# Designing a minibinder against the Hcp tube protein

The surface under review belongs to Hcp, the tube protein of a type VI secretion system, from Bryobacterales. The binder covers a set of strands, the end of a neighbouring helix and nearby loops, where nonpolar side chains, charged groups and exposed backbone lie close together. All complexes here are modelled, and every outcome is a prediction drawn from those models rather than a measurement.

Target sequence: MGDIVMDIKNPKIEGDCAIQGHEKKIMIESISWGATASVATTGHGSGQTFGGTALGDIVLTKHADASSPKLFNHCANGKEIEEIEIMILASGKNMNQPIMTYKLSGVLVSGLSTGGGGGDGYLQETVSLAVRKMEMNYRQLDENGNFIDNFPATYDLKVMQAQ

Starting binder, 66 residues: SDPRPPEDRIRSLLFAVIRDPSLANKKRLARELRRHSPPGSEPEQLIARQFAVRGIEVDFDEVLRQ

Predicted starting complex, target first:
């Protein structure tokens, strides 16, 4: 598995990434998220539309970098970030091409925590994101980097249109 | 006065509770939600699940009685 980078586009928030093609993006150590679907069957069986996918926070770990003060400001003031893209990059022959992308829209920085091990040279941060919309896409590439297909999925929090 | 559609206003109030689950923010969300949806409706259930996955306790009827 290759590197994970985050591109915060609106407003622009830069990090320290030096990966070719991804300069000034934010290096991410790990990404974790989960969705819970509610499935209920009424006594008449086949129709269910109780429409309740709940996406929890997207949780990221990263080292502190140039983005850290601005991410803290967004957490402290509650101002939404319009768009974030998170990319998992291929390794090997397809190095640095994105193979999984998450486009996040309407993003609240719901938490930021930091934990340093005292004397080492790294501050580790955990960033929690609540999102209105997440569009994920798996890009299928062959071993030479040629595009084969896309496999998209979308979550959208539509509170007045939830079915 | 917030001129945005109800969907956007409710979503902003939900994010305010996620950020700060105070009684005041819970009341603002509950009032706005109840202007547009009856108790127990799908929108209310969706909002409750957003709180449940985050460990935020909200009883809409209790909040509005306070």
């Amino acid at each position: 598995m290759g590197d994970i980078v985050m591109d915060i586009k609106n407003p622009k928030i830069e990090g320290d990434c030096a990966i070719q093609g991804h300069e000034k993006k934010i290096m991410i150590e790990s990404i974790s998220w989960g969705a819970t679907a509610s499935v209920a069957t009424t006594g008449h069986g086949s129709g269910q539309t109780f429409g309740g996918t709940a996406l929890g926070d997207i949780v990221l770990t990263k080292h502190a970098d140039a983005s850290s003060p601005k991410l803290f400001n967004h957490c402290a003031n509650g101002k939404e970030i319009e768009e974030i893209e998170i990319m998992i990059l291929a390794s090997g022959k397809n190095m640095n091409q994105p193979i999984m992308t998450y486009k996040l829209s309407g993003v609240l920085v719901s938490g930021l925590s930091t934990g340093g091990g005292g004397g080492d040279g790294y501050l580790q941060e955990t960033v929690s994101l609540a999102v209105r919309k997440m569009e994920m896409n798996y890009r299928q590439l062959d071993e030479n980097g040629n595009f084969i297909d896309n496999f998209p999925a979308t979550y959208d929090l539509k509170v007045m249109q939830a079915q | 006065s917030d001129p945005r559609p109800p969907e956007d206003r409710i979503r902003s109030l939900l994010f305010a509770v996620i950020r700060d689950p105070s009684l005041a923010n819970k009341k603002r969300l509950a009032r706005e939600l109840r202007r547009h949806s009856p108790p127990g409706s799908e929108p209310e259930q969706l909002i409750a699940r957003q709180f449940a996955v985050r460990g935020i306790e909200v009883d809409f009827d209790e909040v509005l009685r306070q």

The binder engages mainly through helices 1 and 3. Helix 1 runs from target Val159 and Met160, past Arg132, to a patch around Leu108. Helix 3 reaches from target Leu157 and Val159 to the loop spanning Ala54 to Asp57. All mutations are in the binder, and each design is compared with the baseline, the best design up to that point.

## The target's Asp57 loop and Arg132

The first design combines Leu14→Phe with Arg54→Gly, and the modelled interaction gets much weaker. In the baseline, Leu14 only grazes target Leu157, while Arg54 lies against Gly56, hydrogen-bonds to the Leu55 backbone and forms a salt bridge with Asp57. The variant cannot be placed reliably on the target. Glycine removes the charged side chain and phenylalanine adds bulk, and either could be responsible.

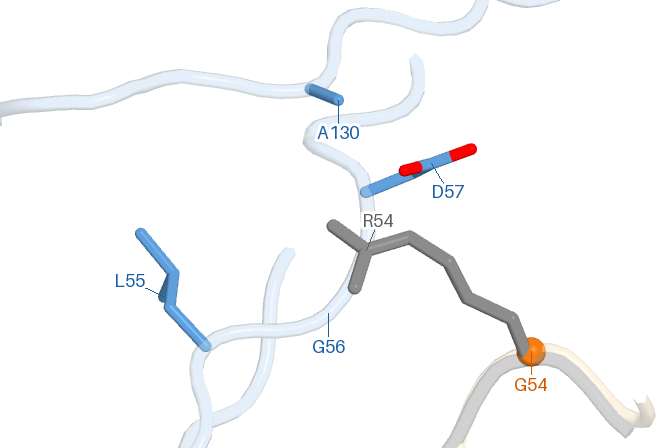
Arg54→Gly laid onto the baseline pose near target Leu55, Gly56 and Asp57, with the old side chain gray, the new residue orange and the target blue. Each close-up shows one of several predicted models, with close polar atoms joined by dashes; only those that persist from model to model count as bonds in the text.

Arg11→Phe is predicted to be harmless, with no clear gain. Arg11 touches target Leu157 and Arg132, putting two positive charges close together. Phenylalanine keeps both contacts and adds Val159, and binder Asp8 now pairs with Arg132. Binder Glu7 loses part of its hold on target residues 158 to 160, which may offset these gains. The starting design remains the baseline.

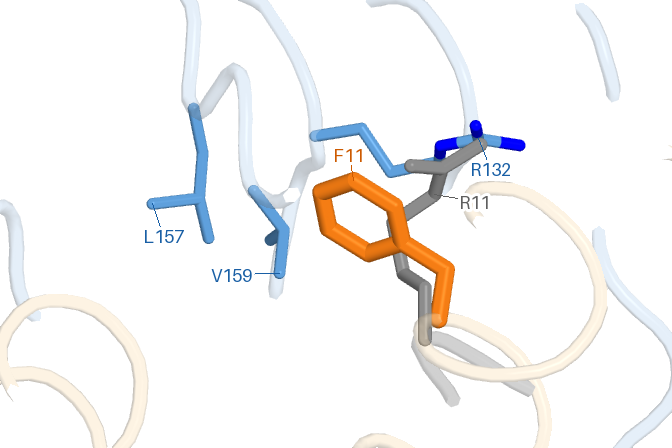
Arg11→Phe beside target Arg132, Leu157 and Val159.

## The Leu108 patch and the Val159 loop

With Phe15→Ser, the modelled interface deteriorates sharply. The Phe15 ring rests on target Glu80, Leu108, Ala130 and Val131, whereas the serine variant has no dependable binding position. A small polar side chain probably leaves this largely nonpolar patch uncovered.

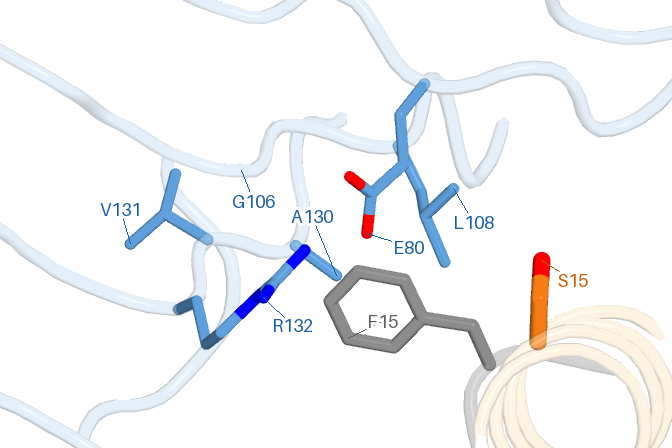
Phe15→Ser at the patch formed by target Glu80, Leu108, Ala130 and Val131.

Glu7→Asp together with Phe15→Tyr leaves the score about level. Asp7 keeps the hydrogen bonds to the backbone of target Val159 and Met160, though it touches less of that loop. Tyr15 still covers target Glu80, Leu108 and Ala130, and trades the Val131 contact for hydrogen bonds to the Gly106 and Arg132 backbone. Both mutations preserve the basic chemistry, which may explain the tolerance. Neither is kept.

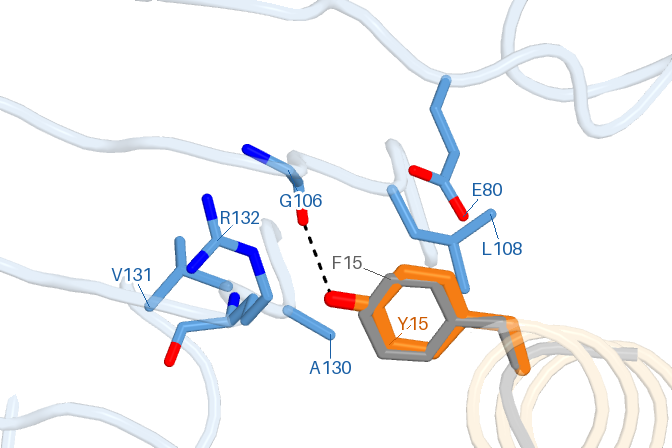
Phe15→Tyr among target Glu80, Gly106, Leu108, Ala130 and Arg132.

Phe15→Arg is predicted to impair binding severely. The ring's contacts give way to an uncertain placement of the whole binder. Although target Glu80 offers an opposite charge nearby, a flexible, charged side chain seems a poor substitute for a flat ring over Leu108 and Ala130.

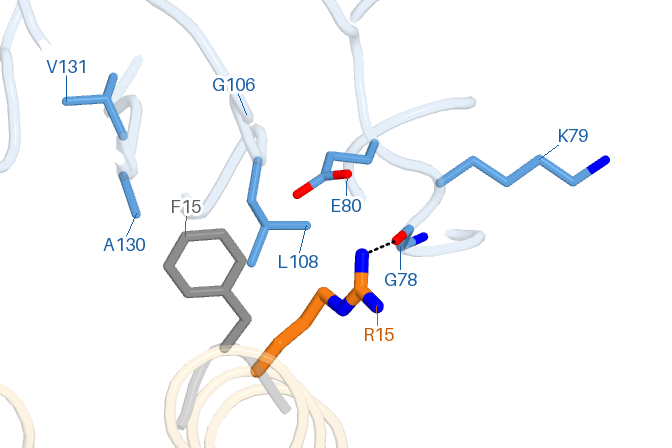
Phe15→Arg near target Glu80, Leu108, Ala130 and Val131.

Pairing Ser37→Gly with Leu46→His makes no appreciable difference to the modelled interaction. The binder loop holding Ser37 gives up only a marginal contact with target Met160. In helix 3, Leu46 touches target Leu157 and Val159; histidine retains Val159 and hydrogen-bonds to the Lys158 backbone. A polar contact may be compensating for a nonpolar one. The baseline stands.

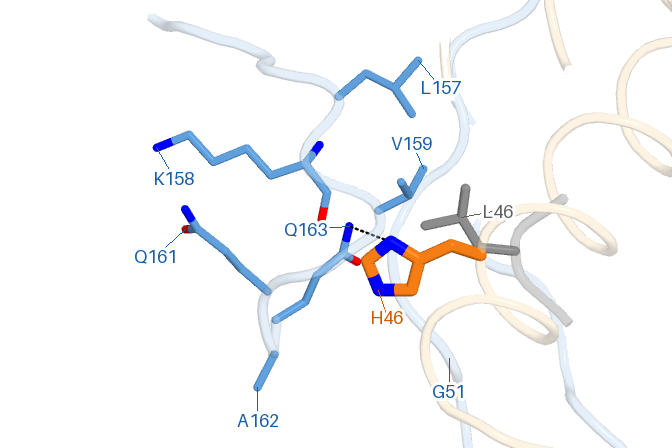
Leu46→His alongside target Leu157, Lys158 and Val159.

The design carrying Glu7→Leu and Phe15→Ile is far inferior by the score, and its position on the target is unresolved. Leucine cannot make the side-chain hydrogen bonds that Glu7 offers the backbone of target Val159 and Met160. Isoleucine is nonpolar but lacks the broad face of Phe15. The two possible costs cannot be separated here.

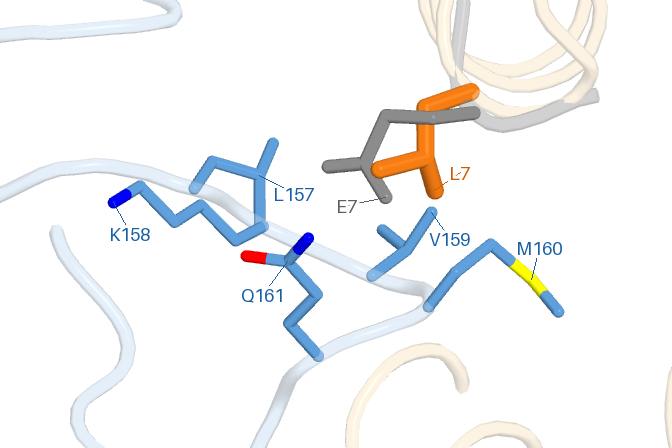
Glu7→Leu overlaid on the baseline pose by target Lys158, Val159 and Met160.

After Arg19→Asn, predicted binding is essentially unchanged. Arg19, in helix 1, hydrogen-bonds to the backbone of target Cys75 and Ala76 and touches Asn77, Gly78 and Leu108. The shorter asparagine reaches only Leu108. Elsewhere, binder Ser12 gains a hydrogen bond to target Arg132 while binder Glu7 loses its backbone bonds. The long reach of Arg19 appears dispensable, but the mutation is not adopted.

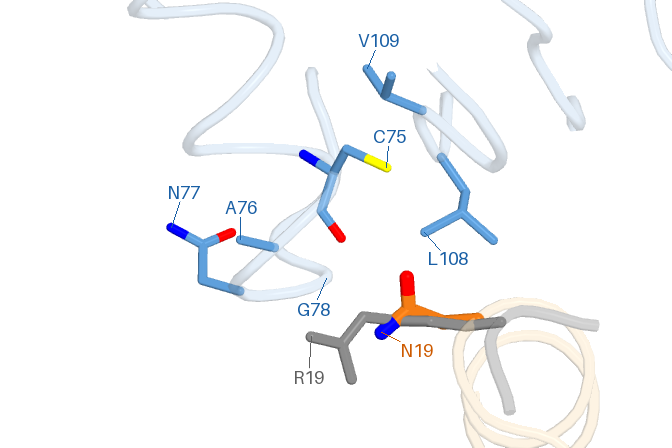
Arg19→Asn near target Cys75, Ala76, Gly78 and Leu108.

Phe15→Glu with Ile47→Leu is predicted to be very harmful, and the model finds no convincing arrangement of the complex. Ile47, in helix 3, normally touches target Val159, and leucine changes its shape only modestly. Glutamate puts a negative charge on the Leu108 patch, close to target Glu80. The other results at position 15 make it the likelier cause, though it is not isolated.

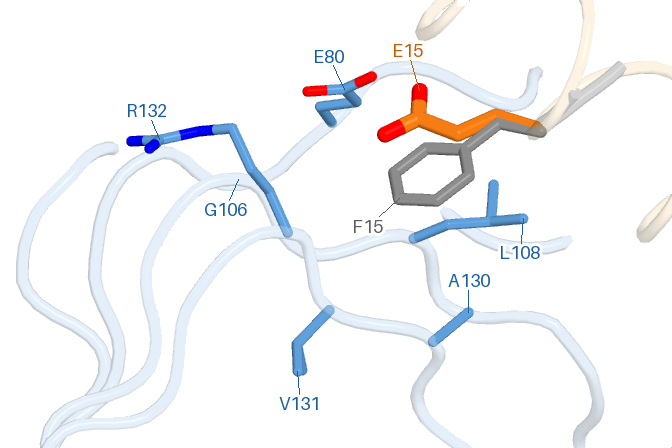
Phe15→Glu superimposed on the baseline pose at target Glu80, Leu108 and Ala130.

## Helix 3 and the surfaces around it

Leu14→Lys and Arg54→Phe together make the modelled interaction much weaker. No trustworthy pose emerges. Lysine brings a charge to a position bordering nonpolar target Leu157, while phenylalanine removes the charge that pairs with target Asp57. Both are plausible liabilities.

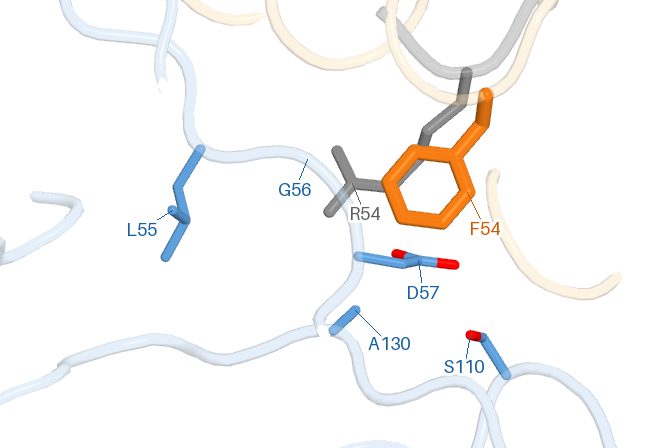
Arg54→Phe laid onto the baseline pose near target Leu55, Gly56 and Asp57.

Arg54→Phe alone is also far inferior by the score. The binder again lacks a reliable position, so this mutation is sufficient for a large predicted loss. A ring supplies bulk but neither the salt bridge to target Asp57 nor a hydrogen-bond donor for the loop backbone, suggesting that this site depends on arginine's polar end.

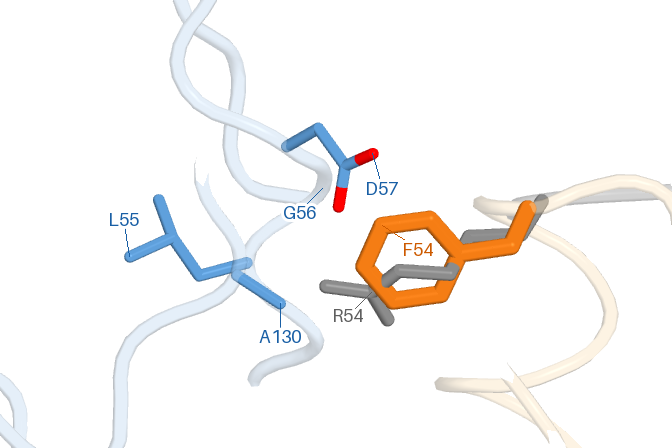
Arg54→Phe as a single mutation, overlaid on the baseline pose by target Gly56 and Asp57.

With Leu46→Ile, the modelled interface improves. Isoleucine keeps target Val159 and drops Leu157. Elsewhere, binder Ile18 picks up target Ala130 and binder Arg49 leaves target Ser38. These contacts do not readily explain the gain, although a side chain that branches nearer the backbone may seat the helix slightly differently. This design becomes the baseline.

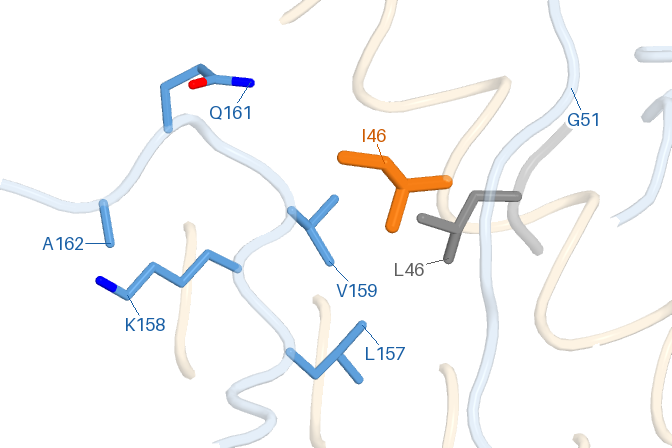
Leu46→Ile next to target Leu157 and Val159.

Adding Arg11→Tyr and Arg49→Phe is predicted to impair binding greatly. Tyr11 touches target Arg132, Leu157 and Val159 and hydrogen-bonds to the Leu157 backbone. Arg49 touches only target Gly52 in this baseline, whereas Phe49 spreads over Thr36, Ala37, Ser38, Thr53 and Ala54. Meanwhile, binder Ile18 loses target Ala130 and binder Val53 loses target Gly56. The new rings may shift the binder out of a better fit; wider contact does not ensure a better prediction.

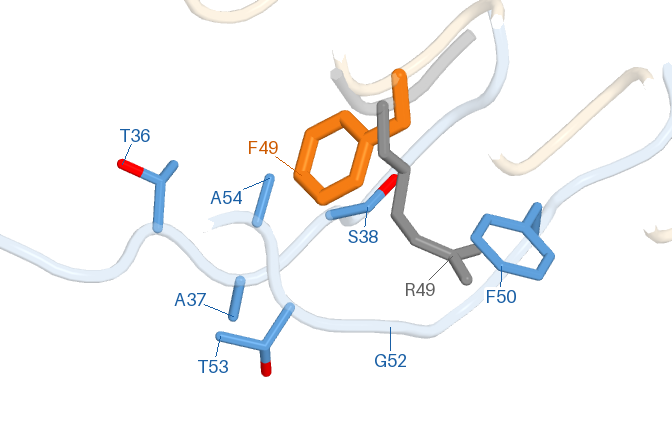
Arg49→Phe among target Thr36, Ala37, Ser38, Gly52, Thr53 and Ala54.

Val53→Ala weakens the modelled interaction. Valine sits against target Ala54 and Gly56, which alanine scarcely reaches, and binder Ile10 also loses target Val159. Because these loop residues have little or no side chain, the binder probably has to supply the volume for close contact.

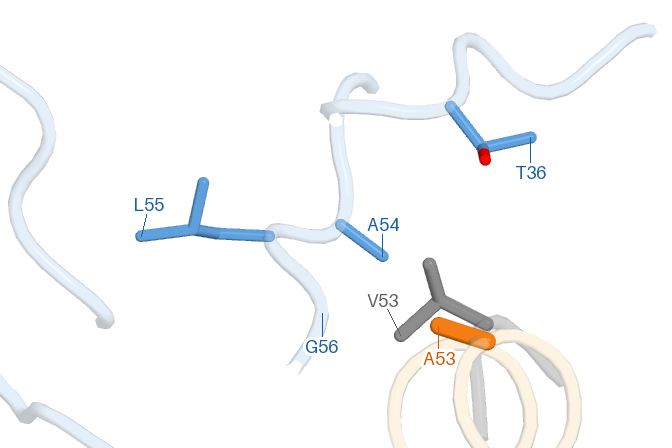
Val53→Ala facing target Ala54 and Gly56.

The combination of Arg11→Phe and Arg49→His is inferior by the score. Phe11 meets target Arg132 and Leu157, while His49 moves from target Gly52 to Ala37, Ser38 and Ala54. Binder Ile10, Ile18 and Val53 each lose a contact. Since Phe11 was neutral on the starting design, suspicion falls on a ring at position 49, though that mutation is never tested alone.

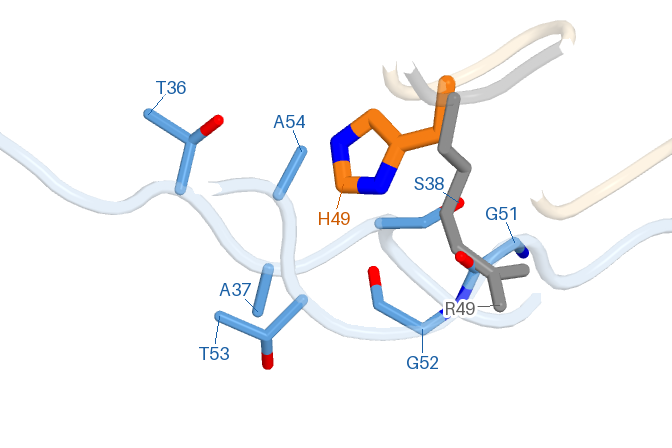
Arg49→His near target Ala37, Ser38, Gly52 and Ala54.

Glu44→Arg is predicted to be harmful. Neither side chain makes a lasting contact with the target from this spot in helix 3, and the only new interaction is a salt bridge between binder Arg11 and target Glu80. The contacts leave the loss unexplained. Reversing the charge might disturb the binder's own helix.

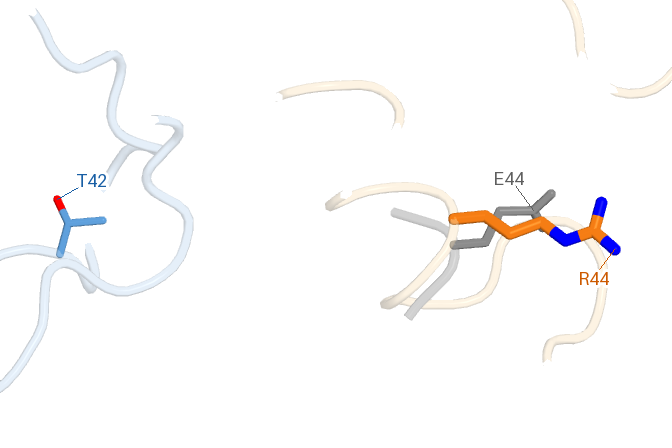
Glu44→Arg with target Thr42.

Arg11→Phe combined with Gln50→Glu is predicted to improve binding. Gln50 hydrogen-bonds to target Tyr155 and touches Leu157. Glutamate keeps both, adds contact with Ala54 and Leu55, and hydrogen-bonds to the Leu55 and Gly56 backbone, as suits a carboxylate facing backbone NH groups. Phe11 covers target Arg132, Leu157 and Val159, and binder Asp8 pairs with Arg132, while binder Glu7 again loosens. The earlier Phe11 results point toward Glu50, but the gain is established only for the pair. Both mutations join Ile46 in the baseline.

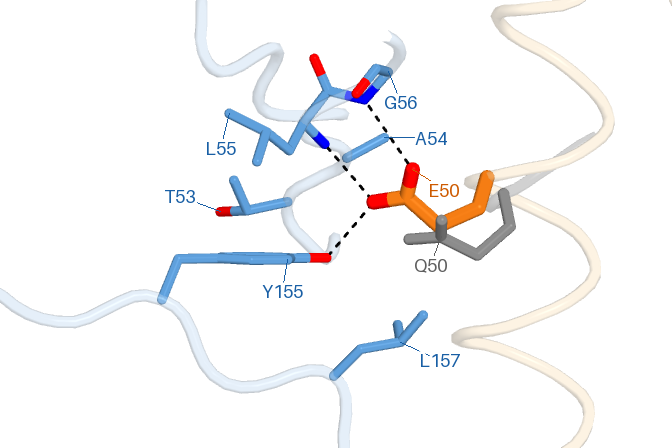
Gln50→Glu among target Ala54, Leu55, Gly56, Tyr155 and Leu157.

## Helix 1 beside target Leu157

With Leu14→Met, the modelled interface deteriorates greatly. Leucine brushes target Leu157 and Val159, and methionine brushes only Leu157. Binder Pro6 and Pro43 lose target Met160 and Gln161 respectively, while a few contacts appear elsewhere. Such small shifts hardly explain the size of the loss. Leu14 may help hold the binder's helices in place, a role consistent with the poor showing of the designs containing Phe14 or Lys14. Leucine stays.

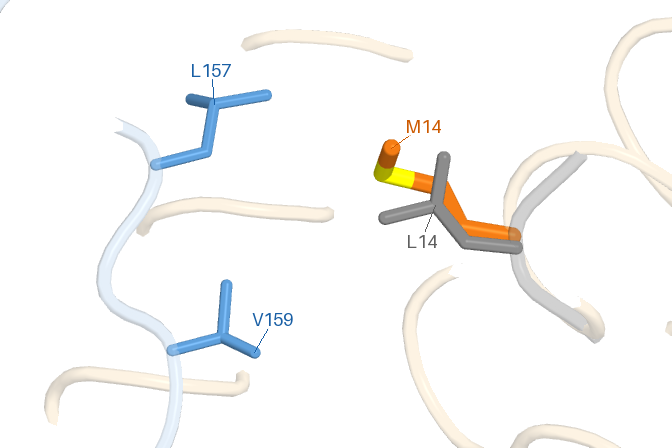
Leu14→Met near target Leu157 and Val159.

## The assembled interface

The best design overall carries Arg11→Phe, Leu46→Ile and Gln50→Glu. It is far superior to the start by the score, and its interface is modelled with confidence.

Final binder: SDPRPPEDRIFSLLFAVIRDPSLANKKRLARELRRHSPPGSEPEQIIAREFAVRGIEVDFDEVLRQ

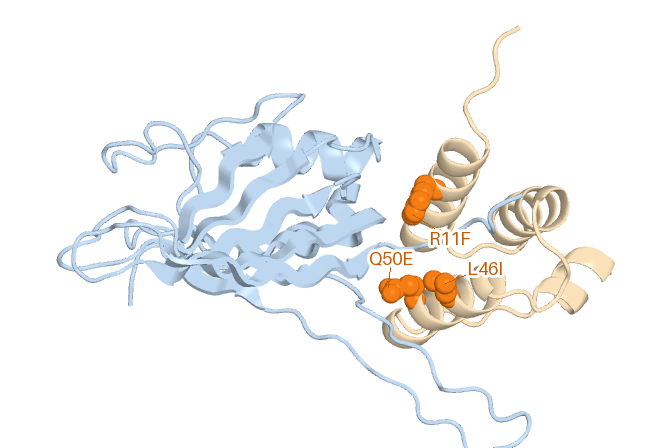
The final complex, with the target pale blue, the binder pale orange and the side chains that differ from the start as orange spheres.

The predictions favor an aromatic ring at binder position 15, covering target Leu108 and Ala130. Phenylalanine fits, and tyrosine is tolerated alongside Asp7. At the target's Ala54 to Asp57 loop, they favor Arg54 for the salt bridge, Val53 for nonpolar volume, and Glu50 for hydrogen bonds to the backbone and to target Tyr155. Glu50 is supported in combination with Phe11, which removes a like charge from beside target Arg132, where binder Asp8 then pairs. The target's Leu157 to Met160 stretch is covered by nonpolar side chains: binder Ile10, Phe11, Ile46 and Ile47.

The models argue against small or charged residues at position 15, losing the arginine at 54, shrinking Val53 and, less certainly, rings at 49. They also favor keeping Leu14 and Glu44, even though these make little or no contact with the target.